The target is the UPF0122 protein A6P36_03610 from unclassified Candidatus Arthromitus, or possibly one domain of it: MDKKDLENRNQIILLIDVYGELLTEKQKRILELYFFDDLSLVEISKINNSSRQSILYSINKSIDQLKIFEEKMKILEKDRELKTKKEILLKKLSECLDYDSNCELYNFIENM

The starting binder is a nanobody, numbered sequentially rather than by an antibody scheme: EVQLVESGGGLVQAGGSLRLSCVASGIISRTNLMAWYRQPPGNERDWVATIADGNGAYADSVKGRFTVSRDNAKNTLYLQMNSLEPEDTATYYCWDGSNKIWGQGTLVTVSS

Computed backbone of the complex, before any changes:
């Protein structure tokens, strides 16, 4: 598994964590088996009594639905933007303020 | 701990309207992913509508008929249901995606 495939897999896992409950129970279960339990399409098809092609279709459809939810809700995008702003602010504070003397301010920013 | 309490369910004739409410027992951020689900009798729980930071999305079966909204000052999520059909009969559940908690549900019965 190359680095791009690992990063794409991690992005899908984040989408499942945030938006997975918006899918049907069947869709969510198939995604969990594939991405969290690392079952093959053949193993999942046996569990679900479905064809391998049907399972692959379900996975791809579910991923597309998760991406549409992120396009509309932007929860992950906004979370990344906030994290970046926090990192920039903390770096600027560290250039001017000692952490030990300003612990409460640093803690407040990190927990925003 | 945060608790969610749904209300507003009842018996309504086809073509009618209901507004469901979901009150949270604590302050919830307007950026929290909140959702409505429904479970028709003898069926699985289905996603209905979701909202985060003013951005909403709807299941195809309810688009144009249902509207999700929030009143952050009252810690309340709403579902306005118009042009109700017998197929909308279900127990409706509120969900907070950030805290991963469900409400107890409120029954909506739509008679022909």
């Amino acid at each position: 598994m190359d680095k791009k495939d690992l990063e794409n897999r991690n992005q899908i896992i984040l989408l499942i964590d945030v938006y997975g409950e918006l899918l049907t129970e069947k869709q969510k279960r198939i995604l969990e088996l594939y991405f969290f339990d690392d079952l093959s399409l053949v193993e999942i098809s046996k569990i679900n009594n479905s064809s391998r092609q049907s399972i692959l279709y379900s996975i791809n459809k579910s991923i597309d639905q998760l991406k549409i939810f992120e396009e509309k809700m932007k929860i992950l995008e906004k979370d990344r933007e906030l994290k970046t702003k926090k990192e920039i602010l903390l770096k600027k504070l560290s250039e001017c303020l000692d952490y030990d003397s300003n612990c409460e301010l640093y803690n407040f920013i990190e927990n925003m | 701990e945060v608790q969610l309490v749904e209300s507003g369910g009842g018996l309504v004739q086809a073509g009618g309207s209901l507004r469901l409410s979901c009150v949270a027992s604590g302050i919830i951020s307007r950026t929290n992913l909140m959702a409505w689900y429904r479970q028709p009798p003898g069926n699985e729980r289905d996603w209905v509508a979701t909202i985060a930071d003013g951005n909403g999305a709807y299941a195809d079966s309810v688009k144009g008929r249902f509207t999700v909204s929030r009143d952050n000052a009252k810690n309340t999520l709403y579902l306005q249901m118009n042009s109700l059909e017998p197929e909308d009969t279900a127990t409706y559940y509120c969900w907070d995606g950030s805290n991963k908690i469900w409400g107890q549900g409120t029954l909506v019965t739509v008679s022909s």

The site is mostly helical. The target's Tyr19, Leu22, Phe69, Met73 and Ile75 form a hydrophobic patch bordered by charged residues, including Glu21, Lys72 and Lys78. The nanobody covers it with its binding loops, chiefly CDR2, and with the framework residues Tyr37 and Trp47.

All structures and binding outcomes here come from computed predictions, not from experiments. Each mutant carries one change to the binder and is compared with the parent, the best design up to that point.

Problem: In CDR1, the binder's Leu33 rests against the target's Tyr19 and Ile75. What does Leu33Ile do?

Solution: Predicted binding is reduced, and the mutant cannot be placed reliably on the target. Isoleucine is just as hydrophobic but branches closer to the backbone, so shape probably matters here. The parent keeps Leu33.

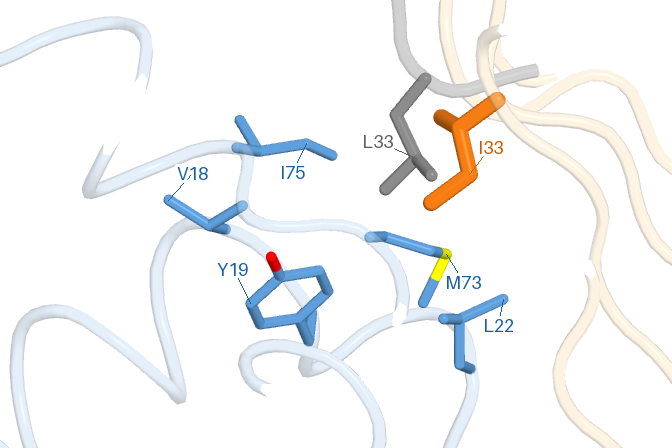
Leu33Ile near the target's Tyr19 and Ile75, with the old side chain gray, the new one orange and target residues blue. The close-ups each come from a single predicted structure, whose polar contacts are dashed; only those that persist from model to model count as bonds in the text.

Problem: Thr50, in the binder's CDR2, lies against the target's Leu22 and Met73. How does Thr50Ile fare?

Solution: The change reduces predicted binding and is dropped. No dependable complex emerges, so the contacts offer no explanation, and chemistry alone would suggest that isoleucine suits such neighbors.

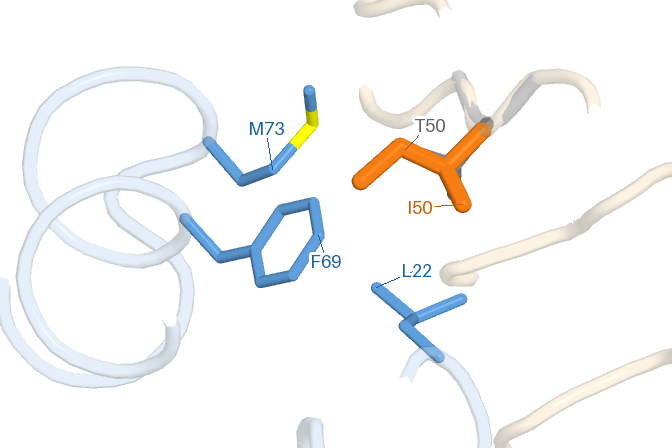
Thr50Ile laid onto the parent's pose, with the target's Leu22, Phe69 and Met73.

Problem: The binder's Ile51, also in CDR2, only grazes the target's Met73. What follows from Ile51Phe?

Solution: Predicted binding is reduced, with the binder's position left uncertain. Since this residue hardly meets the target, the larger ring may be disturbing the loop's own packing. Ile51 stays.

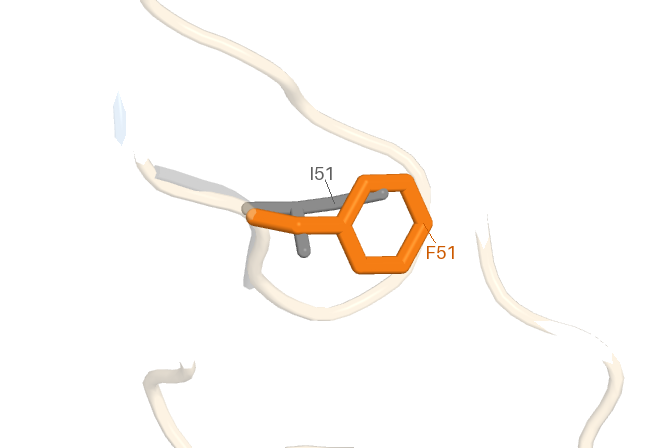
Ile51Phe laid onto the parent's pose, with no target residue close enough to draw.

Problem: In CDR3, the binder's Lys100 makes slight contact with the target's Asp17. What is the effect of Lys100Arg?

Solution: This mutant has reduced predicted binding and no trustworthy placement, so lysine is kept. Arginine preserves the positive charge, and the contacts do not reveal why it fares worse.

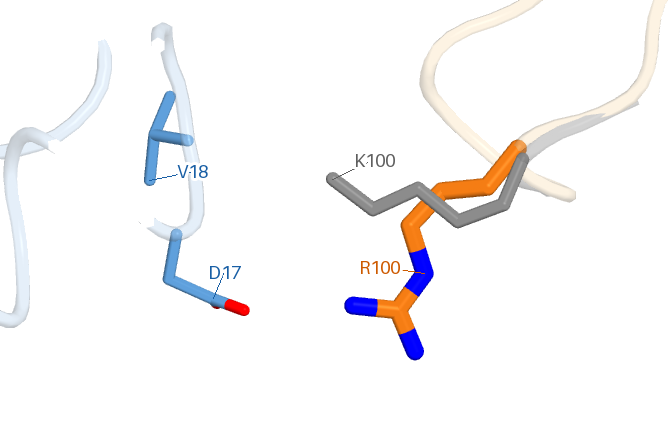
Lys100Arg laid onto the parent's pose, beside the target's Asp17 and Val18.

Problem: The binder's Thr50 still touches the target's Leu22 and Met73. What happens with Thr50Asp?

Solution: Predicted binding is reduced, and the model settles on no clear arrangement. A carboxylate pressed against hydrophobic side chains would give up water without gaining a partner, which is a likely cost. The change is discarded.

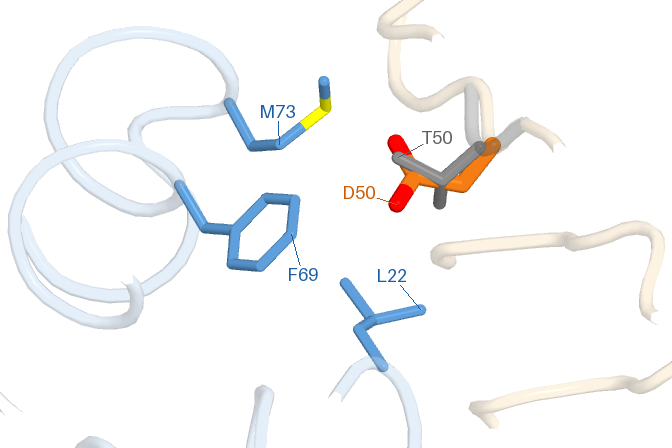
Thr50Asp laid onto the parent's pose, with the target's Leu22, Phe69 and Met73.

Problem: Ala57, in the binder's CDR2, sits against the target's Phe69. How does Ala57Phe compare?

Solution: It reduces predicted binding and leaves the docking in doubt. Two aromatic rings can pack well together, but the space that holds alanine's methyl group may be too small for one. Alanine remains.

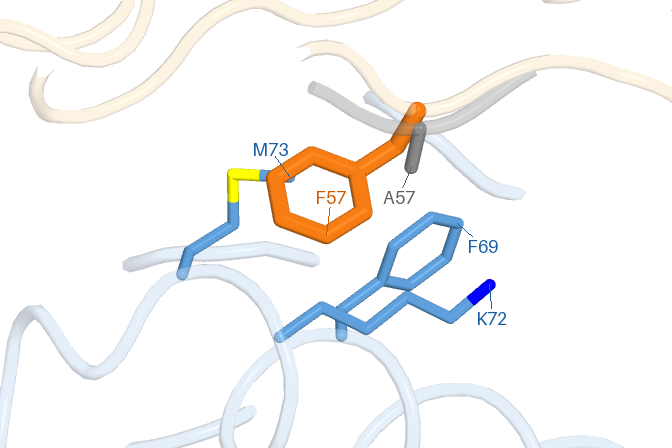
Ala57Phe laid onto the parent's pose, near the target's Phe69, Lys72 and Met73.

Problem: The binder's Asp53, in CDR2, forms a salt bridge with the target's Lys78. What does Asp53Glu do?

Solution: Predicted binding is reduced, and no reliable complex is found. The charge is the same, so glutamate's extra length may put it in the wrong place for the lysine. The parent retains Asp53.

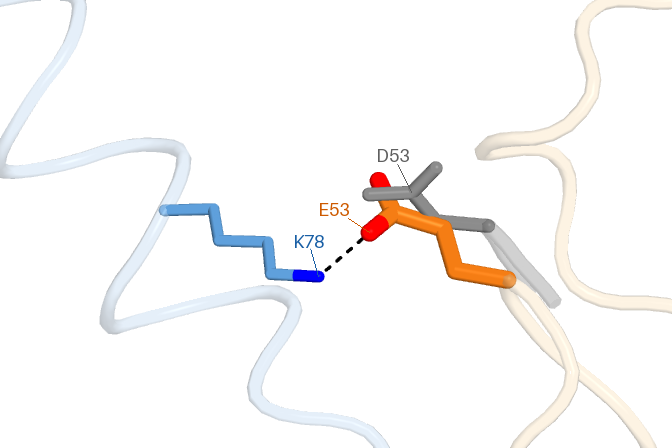
Asp53Glu beside the target's Lys78.

Problem: Gly56, in the binder's CDR2, just brushes the target's Met73. What comes of Gly56Thr?

Solution: Predicted binding is improved, and this mutant becomes the parent. Threonine itself only skims the target's Lys72 and Met73, but the binder's neighboring Asn55 gains a hydrogen bond to the Met73 backbone. Replacing a flexible glycine may steady the loop in a shape that allows this bond.

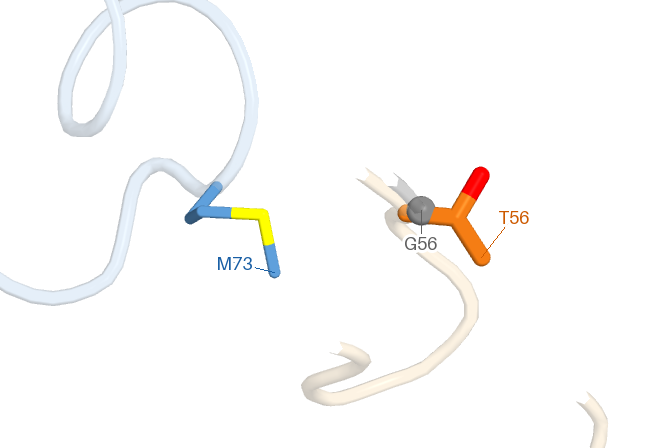
Gly56Thr near the target's Met73.

Problem: In the new parent, the binder's Ala57 still contacts the target's Phe69. How does Ala57Met fare?

Solution: Predicted binding is reduced, so Ala57 stays. Methionine reaches the target's Phe69, Lys72 and Met73, and the binder's Lys100 gains a hydrogen bond to the backbone of the target's Asp17. However, the binder's Trp47 loses its contact with Phe69, and its Thr50 loses Leu22. The larger side chain seems to wedge its neighbors away from the hydrophobic patch.

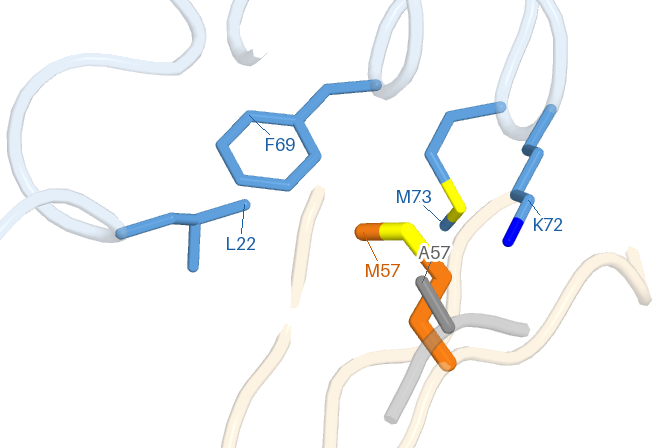
Ala57Met among the target's Leu22, Phe69, Lys72 and Met73.

Problem: The binder's Asn55 leans on the target's Lys72 and Met73 and hydrogen-bonds to the Met73 backbone. What is the effect of Asn55Gly?

Solution: Predicted binding is greatly reduced, and the binder has no well-defined position. Glycine removes a side chain able to pack and hydrogen-bond, and it probably loosens the loop too. The change is rejected.

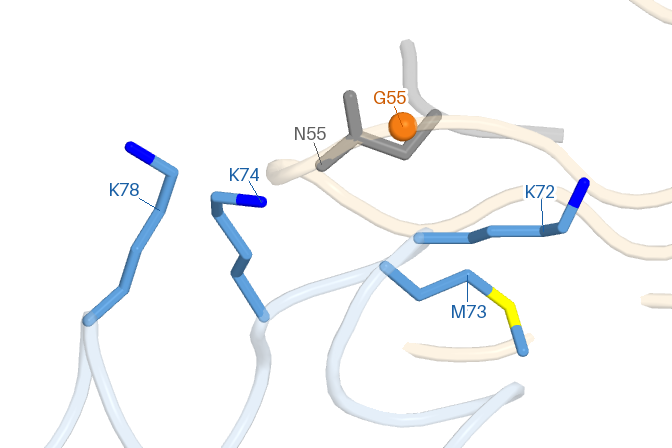
Asn55Gly near the target's Lys72, Met73, Lys74 and Lys78.

Problem: The binder's Thr50 contacts the target's Leu22 and Met73 in a parent that now has Thr56. What does Thr50Ile do here?

Solution: This time predicted binding is improved, and the change is carried forward. Isoleucine keeps both contacts and adds the target's Phe69, while the binder's Trp47 gains a hydrogen bond to the Leu22 backbone. A larger nonpolar side chain probably fills the patch better. The earlier Thr50Ile mutant differed only in having Gly56, so the benefit appears to depend on the loop that Thr56 provides.

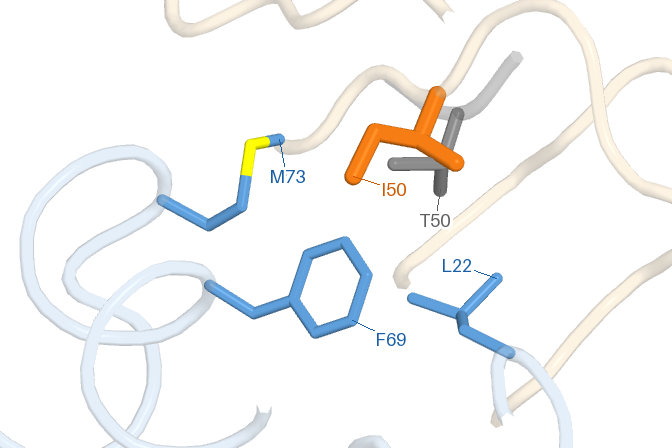
Thr50Ile with the target's Leu22, Phe69 and Met73.

Problem: With Ile50 and Thr56 in place, the binder's Leu33 still meets the target's Tyr19 and Ile75. How does Leu33Ile fare in this setting?

Solution: The reduction in predicted binding is large, and again no credible complex forms. The same direction in two parents suggests that leucine's shape fits this spot better. Leu33 is retained.

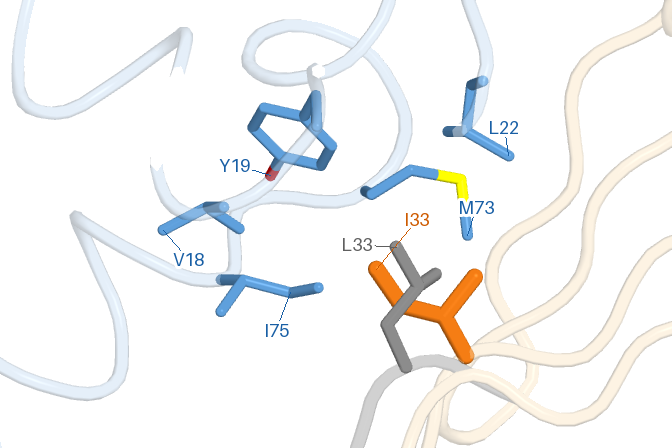
Leu33Ile among the target's Val18, Tyr19, Leu22, Met73 and Ile75.

Problem: The binder's Asn55 touches the target's Met73 and hydrogen-bonds to its backbone. What follows from Asn55Tyr?

Solution: Predicted binding is sharply reduced, and the mutant's placement is unresolved. With both a smaller and a larger replacement faring badly, asparagine's short polar side chain seems well matched to this stretch of backbone. It stays.

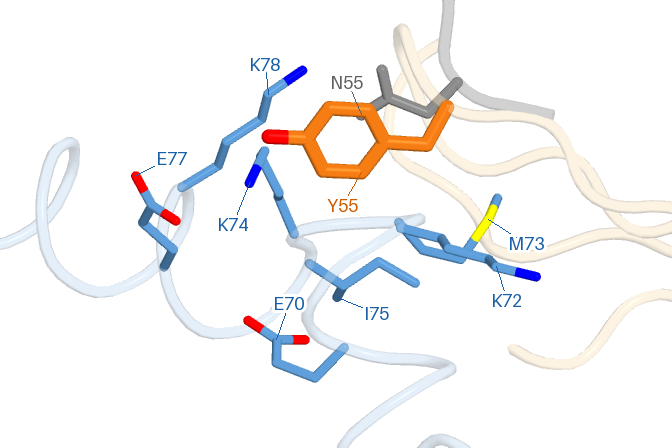
Asn55Tyr laid onto the parent's pose, near the target's Lys72, Met73, Lys74 and Ile75.

Problem: Ala52, in the binder's CDR2, lies against the target's Ile75. What happens with Ala52Gln?

Solution: The mutant shows greatly reduced predicted binding and is set aside. Glutamine still touches Ile75, but the interface shifts. The binder's Asp53 loses its salt bridge to the target's Lys78, and the hydrogen bond to the target's Leu22 backbone passes from the binder's Trp47 to its Tyr37. The binder's Ala57 and Trp95 newly touch the target's Lys72 and Leu22, respectively, without making up the loss. A long polar side chain probably crowds this hydrophobic spot.

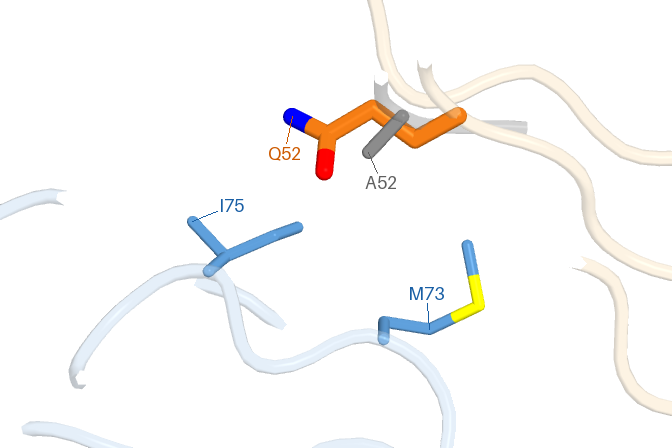
Ala52Gln beside the target's Met73 and Ile75.

Problem: The binder's Ile51 remains in only marginal contact with the target's Met73. How does Ile51Trp compare?

Solution: Predicted binding is much reduced, with no convincing docked structure. As with phenylalanine, a bulky ring may distort CDR2 from within. The parent keeps isoleucine.

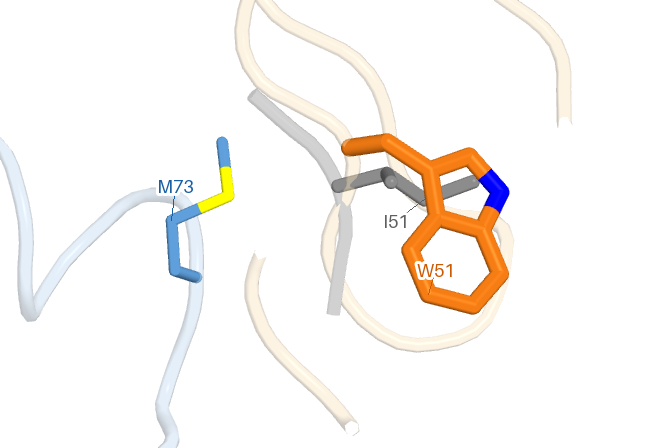
Ile51Trp near the target's Met73.

Problem: Thr31, in the binder's CDR1, has no consistent contact with the target. What does Thr31Asn do?

Solution: It improves predicted binding and gives a new parent. Asparagine settles against the target's Ile75 and Lys78 and forms hydrogen bonds to Asp79 and the Ile75 backbone. Its amide reaches farther than threonine's hydroxyl and can both donate and accept hydrogen bonds, which likely suits this polar rim.

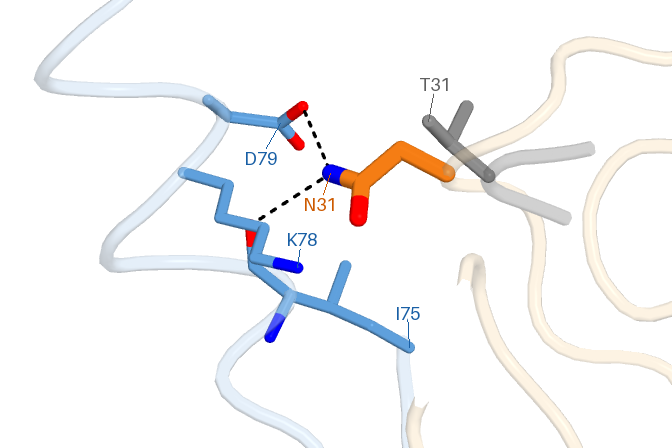
Thr31Asn with the target's Ile75, Lys78 and Asp79.

Problem: In the parent carrying Asn31, the binder's Asn55 keeps its contact and backbone hydrogen bond with the target's Met73. What is the effect of Asn55Gly now?

Solution: Once more, predicted binding is greatly reduced, and Asn55 is kept. Glycine only brushes the target's Lys72 and Met73, and the hydrogen bond is gone. The binder's Ala52 picks up Met73, but its Asp53 loses the salt bridge to Lys78 and its framework Trp102 loses contact with the target's Glu21. Asn55 therefore seems to help position the binder well beyond its own contacts.

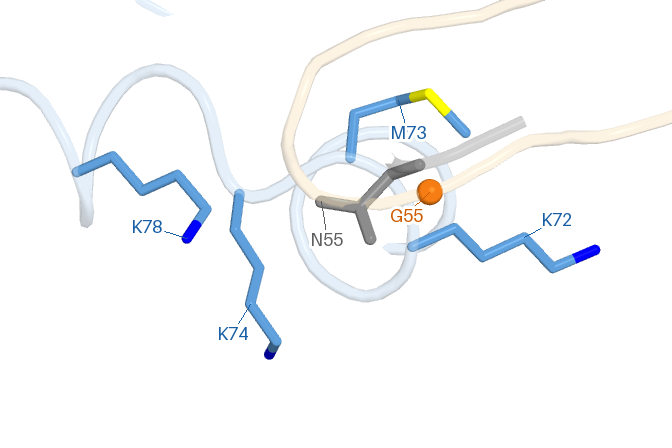
Asn55Gly with the target's Lys72, Met73, Lys74 and Lys78.

Problem: Gly54, in the binder's CDR2, makes no lasting contact with the target. What comes of Gly54Ser?

Solution: Predicted binding is essentially unchanged, and the parent stands. Serine finds no steady partner on the target either, so a small side chain appears to be tolerated here without adding anything.

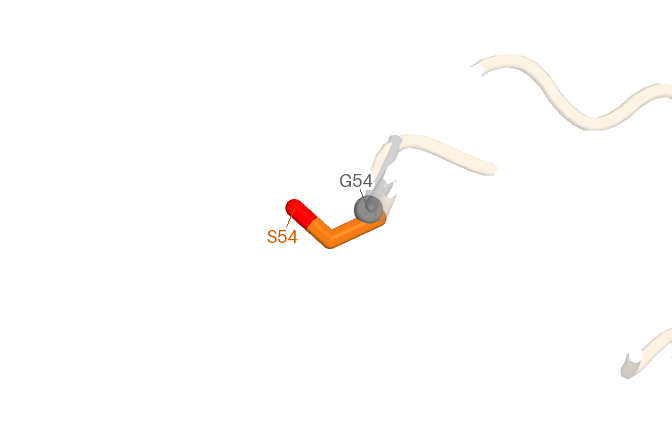
Gly54Ser, with no target residue close enough to draw.

Problem: Ser98, in the binder's CDR3, has no regular contact with the target. How does Ser98Ile fare?

Solution: Predicted binding is reduced, so serine stays. Isoleucine makes no steady target contact, while the binder's Asn31 loses both its packing and its backbone hydrogen bond with the target's Ile75. The effect looks indirect, perhaps through a bulkier CDR3 nudging CDR1.

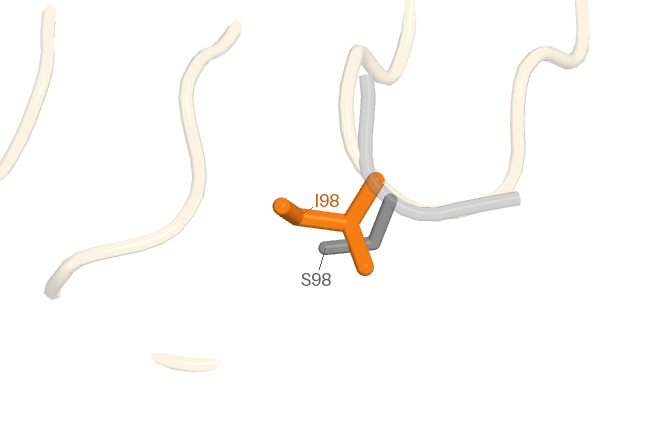
Ser98Ile, with no target residue near enough to be shown.

The best design combines Thr31Asn, Thr50Ile and Gly56Thr. Its predicted binding is greatly improved over the start, although confidence in the modelled interface is only moderate.

Its sequence is: EVQLVESGGGLVQAGGSLRLSCVASGIISRNNLMAWYRQPPGNERDWVAIIADGNTAYADSVKGRFTVSRDNAKNTLYLQMNSLEPEDTATYYCWDGSNKIWGQGTLVTVSS

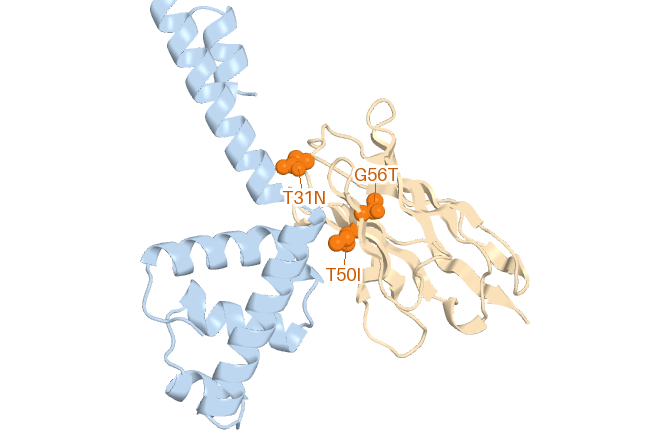
The final complex, with the target pale blue, the binder pale orange and the side chains that differ from the start as orange spheres.

Against this target, the predictions favor closely fitted nonpolar side chains over the hydrophobic patch. The binder's Leu33 covers the target's Tyr19 and Ile75, its Trp47 and Ile50 share Leu22 and Phe69, and Ile50 also meets Met73. Ile50 is favored in the presence of Thr56, which seems to act through loop shape. Small alanines are preferred at binder positions 52 and 57.

Around the patch, the predictions favor short polar side chains. The binder's Asn31 bonds to the target's Asp79 and Ile75 backbone, its Asn55 bonds to the Met73 backbone, and its Asp53 pairs with Lys78. On the other side, the binder's Tyr37, Trp47 and Lys100 bond to the backbone of the target's Glu21, Leu22 and Asp17, respectively, while its Trp95 and Trp102 rest on Glu21.

The changes to avoid, by these predictions, are added bulk at binder positions 51, 52, 57 and 98, a negative charge at 50, and glycine or tyrosine at 55. Even the conservative Leu33Ile, Asp53Glu and Lys100Arg are disfavored, which suggests that this site asks for a particular shape and reach as well as a matching charge or polarity.